Side-chain swaps in an antibody Fv against an Actinomycetes thioesterase domain-containing protein

The target is a thioesterase domain-containing protein from Actinomycetes, possibly just one domain of it: MTVTAEAIYALAPYVRTLGVRFDRIAPDRVVARLAHSAALSTTGGGLHGGAVMGLADATAAVCAALNGSPGVAPATADSTTHFLRPVTDSAIATAVPMRVSARQVVVTVEVRDASGELCAHVVQTVRLLPPGT

The starting antibody Fv: VH: QVQLVQSGAEVKKPGSSVKVSCKASGYTFTDYFMSWVRQAPGQGLEYLGYIVPFFNIKNYNEKFKGRVTITADKSTSTAYMELSSLRSEDTAVYYCARGDPVFEDTPDQDVWGQGTMVTVSS VL: DVVMTQSPLSLPVTLGQPASISCRSSQSLLDVFGETFLNWFQQRPGQSPRRLIYKVSNRASGVPDRFSGSGSGTDFTLKISRVEAEDVGVYYCMQDLETPYTFGQGTKLEIK

Co-folded model of the target and the binder:
């Protein structure tokens, strides 16, 4: 089953506000994009580190939720980002589950630019909260 | 046939609470958002909030802060809206309405309950 | 909250003639992907509302092609090319870009 982008945006309105577009939504791999714009720039003209982190967080949370039981809610427990290169065009995040358990998913996210160069590496622990809260 | 059937009319005193039910049939309940909208007599439409039953995600209109609770029971395919600390201005018809699909390839068709009149009077 | 303002609030129309309803939002309804989140609803006397138009100009299933929507940014219009007796009722614009979702005041269409 493929979740609609509208369902993701309802879960996390910030994802739409930031401009994250999802290219692939599947339990084994989630791919999302964020285009560079003046509004998302840092001093050096590349994509702001906060925007890169926002893209990675959204991509990881969706990946984690798809690896949980139906109806669980993802909640970020921690996230570690290593910034390796500036993103000067589009950022493409690929999230893959690293460890799946009943209560949490550890997700790795690689953020690449349009040329395919690795620009950030993220490891994120996402808790899976039970339905009915 | 897809339908939403709401509970019957209620007469309530100020300060009490009301809980309106909305029973879904003819479709997979967890495949859609469920919205709540009200309409005071002779007035326009006012959005109360929604639930996404599949994720148990809720969104409430801040105007009703702390007074509205929206829930769902997946086992009975029923959504609920509870409004507390009732005032005379809460007199309205309360509607449930099926919202956006949660999954791709799910039909997107507008479906409304018949409405539930809630009257708040001394 | 996004304020939705309709005009006119009362619209008497002769059968077979066109009708036009205006809606203005207090902020743009355009999202970052270029979609605009403006809907039109119809409520016939004694009935529940039903959606006529979504995303400015798309007719919902079963809605006659005499209903059309247009506009962009903050200014939107619902048109009925030839008003029929069954079109009597109240019409609401509604935005679903930002929570809380909000409706206009309504436009009461009557046959004169």
């Amino acid at each position: 089953m493929t979740v609609t982008a509208e369902a993701i945006y309802a879960l996390a309105p910030y994802v739409r506000t930031l401009g994250v577009r999802f290219d692939r939504i599947a339990p084994d791999r989630v791919v999302a994009r964020l285009a560079h714009s003046a509004a998302l720039s840092t001093t050096g003209g590349g994509l702001h580190g906060g925007a890169v982190m926002g893209l990675a967080d959204a991509t990881a949370a969706v990946c984690a939720a798809l690896n949980g039981s139906p109806g669980v809610a993802p909640a970020t427990a921690d996230s570690t980002t290593h910034f390796l290169r500036p993103v000067t065009d589009s950022a493409i995040a690929t999230a893959v589950p690293m460890r799946v358990s009943a209560r949490q998913v550890v997700v790795t996210v690689e953020v690449r630019d349009a040329s395919g160069e690795l620009c950030a590496h993220v490891v994120q622990t996402v808790r899976l909260l039970p339905p009915g809260t | 046939q897809v339908q939403l059937v709401q509970s019957g009319a209620e007469v309530k005193k100020p300060g009490s609470s009301v809980k309106v039910s909305c029973k879904a049939s003819g479709y997979t309940f967890t495949d859609y958002f469920m919205s709540w909208v009200r309409q005071a007599p002779g007035q326009g439409l006012e959005y109360l909030g929604y639930i996404v039953p599949f994720f148990n995600i809720k969104n409430y209109n801040e105007k009703f802060k702390g007074r509205v609770t929206i829930t769902a029971d997946k086992s009975t395919s029923t959504a609920y809206m509870e409004l507390s600390s009732l005032r005379s201005e809460d007199t309205a018809v309360y509607y449930c309405a099926r919202g956006d699909p949660v999954f791709e390839d799910t039909p997107d068709q507008d479906v409304w309950g018949q409405g539930t009149m809630v009257t708040v009077s001394s | 909250d996004v304020v939705m303002t309709q005009s006119p609030l009362s619209l008497p129309v002769t059968l077979g003639q066109p009708a036009s309803i205006s809606c203005r939002s207090s902020q743009s309804l355009l999202d970052v992907f270029g979609e605009t989140f403006l809907n039109w609803f119809q409520q016939r006397p004694g009935q529940s509302p039903r959606r006529l138009i979504y995303k400015v100009s798309n007719r919902a299933s079963g809605v006659p092609d005499r209903f059309s929507g247009s506009g962009s940014g903050t200014d939107f219009t619902l048109k009925i090319s030839r008003v029929e007796a069954e079109d009597v009722g109240v019409y609401y614009c509604m935005q679903d870009l930002e929570t809380p979702y909000t409706f206009g005041q309504g436009t009461k269409l009557e046959i004169k």

The site includes the target's N-terminal residues, the helical stretch after them, and a loop around Pro70. Binder residues are marked VH or VL and numbered sequentially along each chain; unmarked residues belong to the target. All structures and binding effects here are model predictions, not experimental results.

Q: Trial 1 combines VH F33V in CDR-H1 with VH F103W in CDR-H3. How does it compare with the start?

A: Predicted binding is greatly reduced. In the start, VH Phe33 rests against Glu6, Ala7 and Ala10, while VH Phe103 lies on Met1 and Val3. The variant cannot be placed reliably. Valine may be too short to cover the helix, or tryptophan too bulky for the N-terminus, but the trial cannot separate the two.

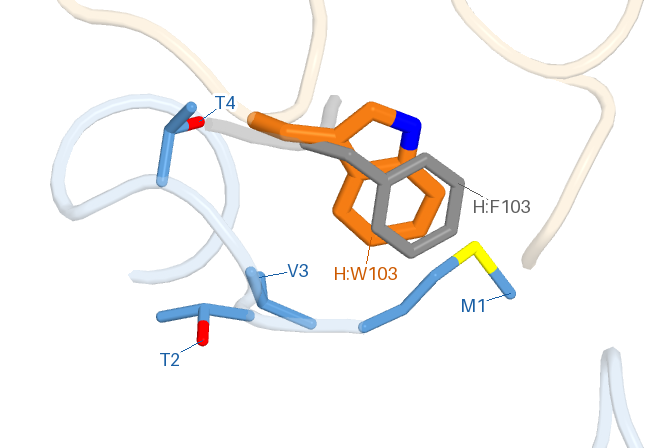
VH F103W overlaid on the earlier pose near Met1 to Thr4, with the old side chain gray, the new one orange and target residues blue. Here and below, any dashes link polar atoms that lie close in one sampled model; the discussion ignores those that don't recur across predictions.

Q: Trial 2 makes VH F54D in CDR-H2. What happens?

A: The modelled interaction gets much weaker. VH Phe54 sits against Pro70 and forms a backbone-to-backbone hydrogen bond with Gly71; with aspartate, no dependable binding arrangement emerges. Aromatic rings pack well on proline, and a small charged group is probably a poor substitute.

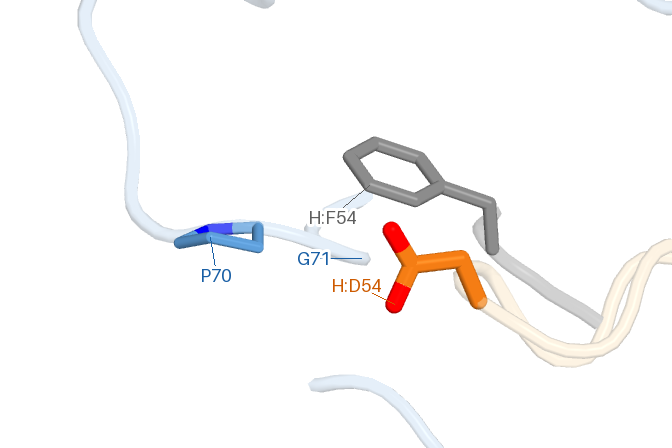
VH F54D superimposed on the earlier pose beside Pro70 and Gly71.

Q: Trial 3 makes VL V32T in CDR-L1. How does it fare?

A: It scores above the start and becomes the running best. VL Val32 touched Gly19, whereas threonine hydrogen-bonds to the backbone of Arg16. VH Val102 also gains contact with Ala7. Threonine has nearly valine's shape, so the likely benefit is a hydroxyl that satisfies exposed backbone without needing more room.

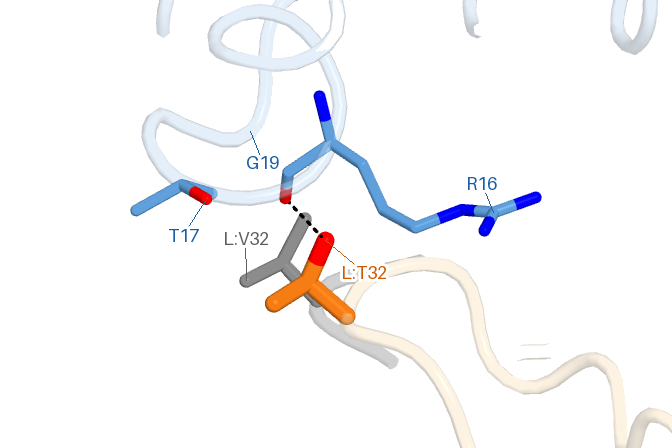
VL V32T with Arg16, Thr17 and Gly19.

Q: Trial 4 pairs VH F55L with VH I57L, both in CDR-H2. What is the effect?

A: The variant is a far poorer predicted binder. In the running best, VH Phe55 meets Ala65, and VH Ile57 covers Ala10 and Leu11. The two leucines leave the binder's placement uncertain. Both swaps preserve hydrophobicity, which suggests that size or shape matters for at least one position.

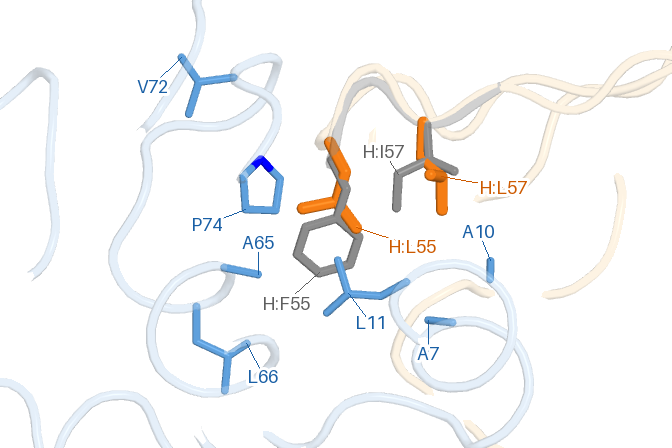
VH F55L and I57L laid onto the earlier pose near Ala10, Leu11, Ala65 and Pro74.

Q: Trial 5 introduces VH E104S in CDR-H3. Where does it rank?

A: It scores far below the running best. VH Glu104 pairs its backbone with that of Thr2 and lies against Thr2 and Thr4. The serine variant yields no trustworthy complex. Serine could in principle make the same backbone bond, so the loss may reflect glutamate's longer reach or its charge.

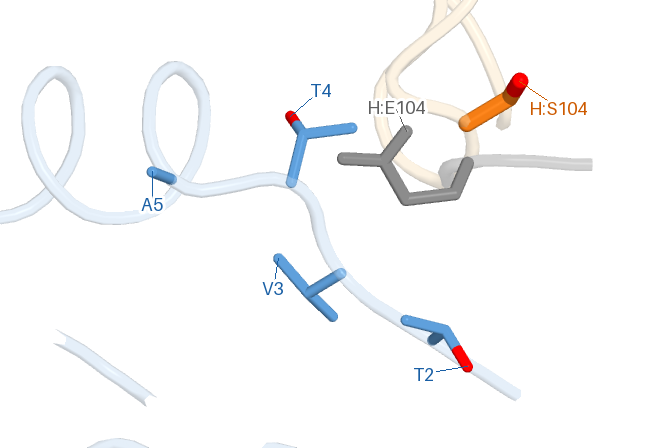
VH E104S beside Thr2, Val3, Thr4 and Ala5.

Q: Trial 6 joins VH N56R in CDR-H2 with VH F103Y in CDR-H3. What follows?

A: Predicted binding is sharply reduced. VH Asn56 only grazes Gly71, Val72, Ala73 and Pro131, while VH Phe103 covers Met1 and Val3. The new contacts are too uncertain to read. A long, charged arginine might crowd the loop, or a tyrosine hydroxyl might suit the nonpolar patch poorly; neither can be singled out.

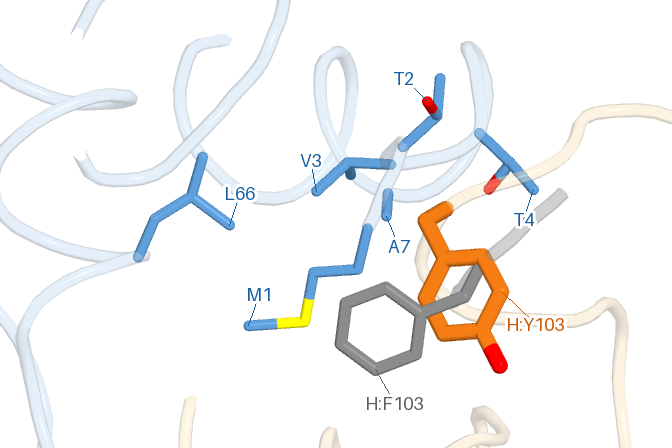
VH F103Y overlaid on the earlier pose near Met1, Val3, Ala7 and Leu66.

Q: Trial 7 combines VH D100G in CDR-H3 with VL F33I in CDR-L1. How does the pair do?

A: The modelled interaction becomes far weaker, with no settled placement. VH Asp100 sits against the like-charged Glu6, and VL Phe33 spans Tyr9, Gly19, Val20 and Arg21. Glycine removes a likely repulsion but may loosen the loop, while isoleucine offers less surface than the ring. Either swap could be responsible.

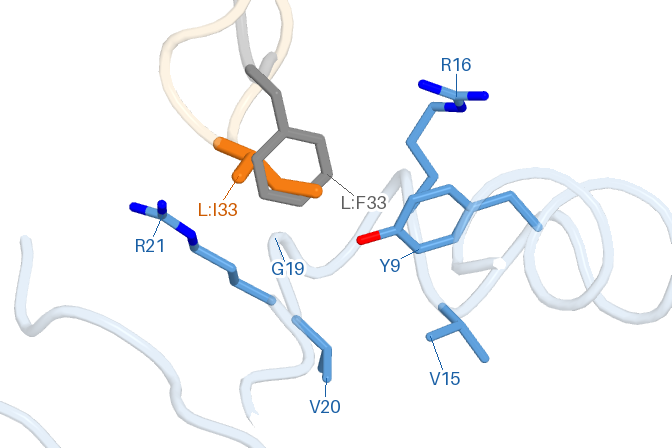
VL F33I with Tyr9, Arg16, Gly19, Val20 and Arg21.

Q: Trial 8 makes VH F54Y in CDR-H2. What is the result?

A: This is a better predicted binder, and the swap is carried forward. Tyrosine keeps both the Pro70 packing and the Gly71 backbone bond. Retaining the ring fits the lesson from aspartate, but the unchanged contacts do not explain the gain.

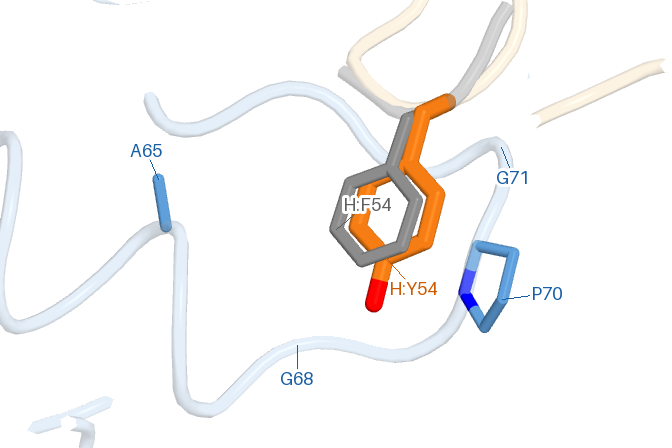
VH F54Y beside Ala65, Gly68, Pro70 and Gly71.

Q: Trial 9 makes VH D100L in CDR-H3. How does it compare?

A: It scores below the running best. Leucine still touches Glu6, now without the charge conflict. VL Asp31 gains a salt bridge to Arg16, and VL Phe33 a backbone hydrogen bond to Arg21. However, contact is lost between VH Phe33 and Glu6, VH Phe55 and Ala65, and the framework residue VH Lys74 and Pro70. Those losses may outweigh the electrostatic relief.

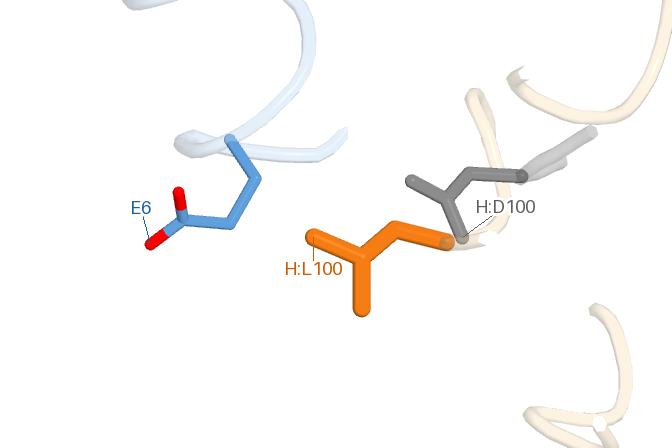
VH D100L next to Glu6.

Q: Trial 10 pairs VH I57F in CDR-H2 with VH D100L in CDR-H3. What happens?

A: Predicted binding is improved, and both swaps enter the running best. VH Phe57 rests on Leu11, where isoleucine also reached Ala10, and VH Leu100 has no consistent partner in place of aspartate's Glu6 contact. The VL Asp31 salt bridge to Arg16 appears again, VH Phe55 shifts from Ala65 to Gly71, and VH Asn56 meets Gly132. VH Phe33 loses Glu6, and VH Tyr54 loses its Gly71 bond.

Since VH D100L alone scored lower, VH I57F makes the difference in this background, perhaps by seating a broader hydrophobic face on Leu11.

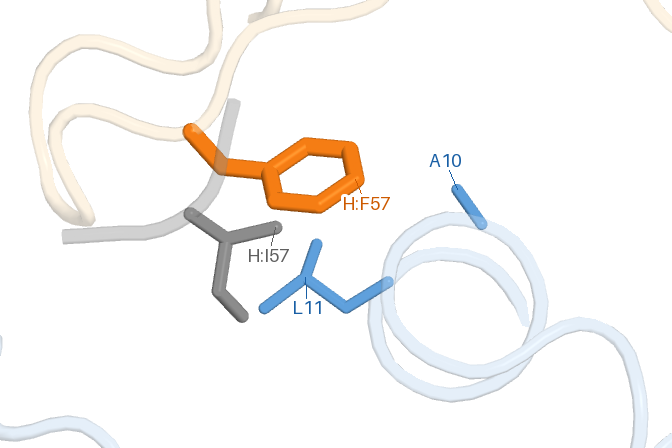
VH I57F with Ala10 and Leu11.

Q: Trial 11 combines VH F57M in CDR-H2 with VL F37Y in CDR-L1. How does it fare?

A: The modelled interaction gets stronger, and both swaps are kept. VH Met57 holds on to Leu11 and also reaches Pro74. VL Tyr37 retains phenylalanine's contact with Arg16 while adding packing and a hydrogen bond to Glu6. VH Phe33 and VH Val52 close in on Leu11, and VH Tyr50 bonds to the Ala10 backbone. In exchange, VH Phe55 leaves Gly71, VH Asn56 leaves Gly132, and VH Val102 gives up a hydrogen bond to Thr4.

A flexible methionine may fit the nonpolar patch more closely, and a hydroxyl suits a carboxylate, but the credit cannot be divided.

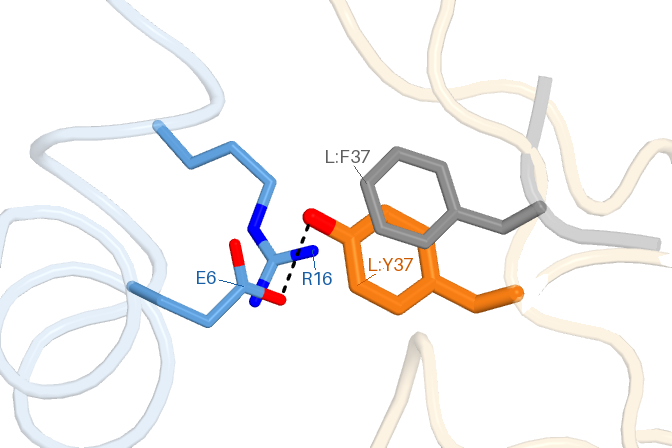
VL F37Y with Glu6 and Arg16.

Q: Trial 12 introduces VH Y54Q in CDR-H2. What is the effect?

A: The variant is a much poorer predicted binder. In the running best, VH Tyr54 lies on Pro70 and again bonds to the Gly71 backbone. Glutamine gives no reliable complex. Because a neutral polar residue fails as aspartate did, the missing ring is a likelier cause than charge alone.

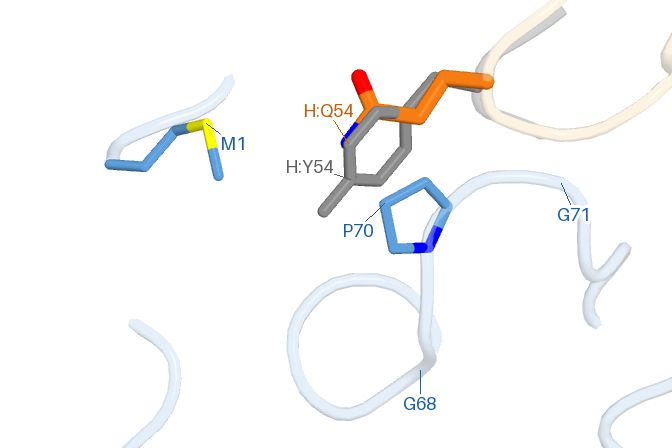
VH Y54Q superimposed on the earlier pose near Met1, Gly68, Pro70 and Gly71.

Q: Trial 13 makes VH F33M in CDR-H1. Where does it rank?

A: It scores below the running best. VH Phe33 covers Ala7, Ala10 and Leu11, whereas methionine merely brushes Ala10. The small alanines probably leave a flat helix face that a rigid ring covers better than a slender chain.

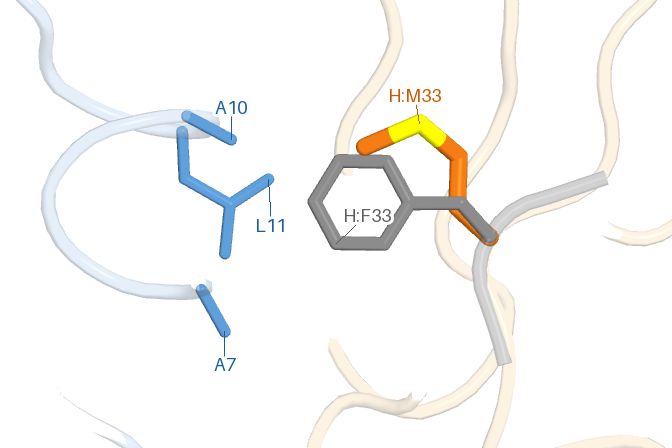
VH F33M beside Ala7, Ala10 and Leu11.

Q: Trial 14 makes VH M57W in CDR-H2. What follows?

A: Predicted binding is greatly reduced. Tryptophan keeps methionine's contacts with Leu11 and Pro74 and adds Ala73. Elsewhere, VL Thr32 gains Thr17, while VH Leu100 loses the Glu6 contact it has in the running best. These changes hardly explain so large a drop, though the bulky indole may strain the fit.

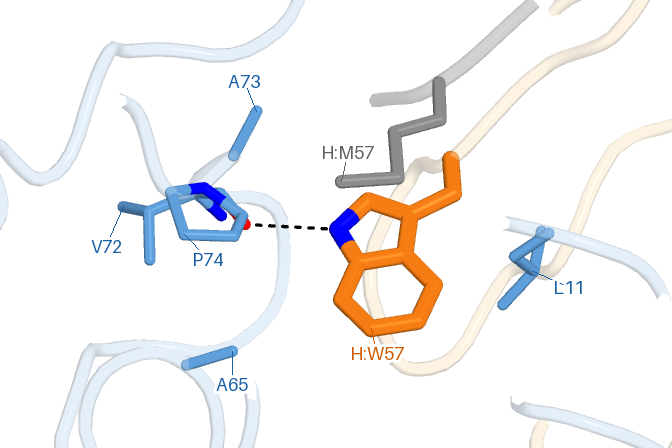
VH M57W with Leu11, Ala65, Val72, Ala73 and Pro74.

The overall best is the trial 11 design, a far better predicted binder than the start. It carries VH F54Y, I57M and D100L, together with VL V32T and F37Y.

Its sequence: VH: QVQLVQSGAEVKKPGSSVKVSCKASGYTFTDYFMSWVRQAPGQGLEYLGYIVPYFNMKNYNEKFKGRVTITADKSTSTAYMELSSLRSEDTAVYYCARGLPVFEDTPDQDVWGQGTMVTVSS VL: DVVMTQSPLSLPVTLGQPASISCRSSQSLLDTFGETYLNWFQQRPGQSPRRLIYKVSNRASGVPDRFSGSGSGTDFTLKISRVEAEDVGVYYCMQDLETPYTFGQGTKLEIK

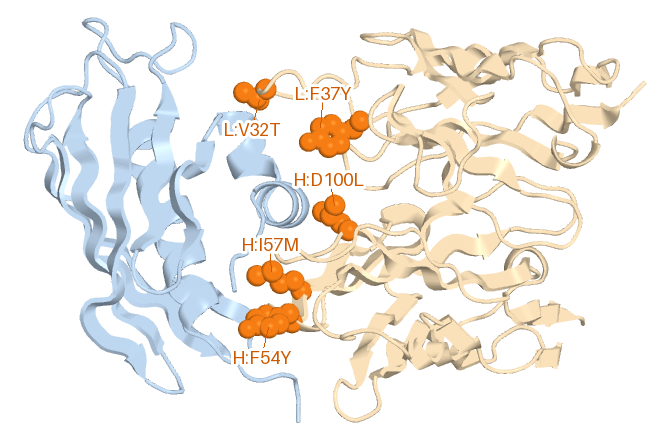
The whole final complex, with the target pale blue, the binder pale orange and side chains that differ from the start as orange spheres.

Against this target, the predictions favor an aromatic ring at VH 54 on Pro70, preferably tyrosine, and phenylalanine at VH 33 across the helix. Around Leu11 they favor a hydrophobic cluster of VH Val52, VH Phe55 and a side chain such as methionine or phenylalanine at VH 57. Along the N-terminus, the best model keeps backbone bonds from VH Val102 and VH Glu104, with VH Phe103 packed between them. VH Leu100 is retained, although it is no gain by itself.

In VL, the predictions favor polar partners around the broad contact of VL Phe33: VL Thr32 for the Arg16 backbone, VL Asp31 for its charge, and VL Tyr37 and VL Lys55 for Glu6. They disfavor nonaromatic polar residues at VH 54, methionine at VH 33, tryptophan at VH 57 and serine at VH 104. Replacing VH Phe55, VH Phe103 or VL Phe33 also looks risky, though that evidence comes only from paired swaps.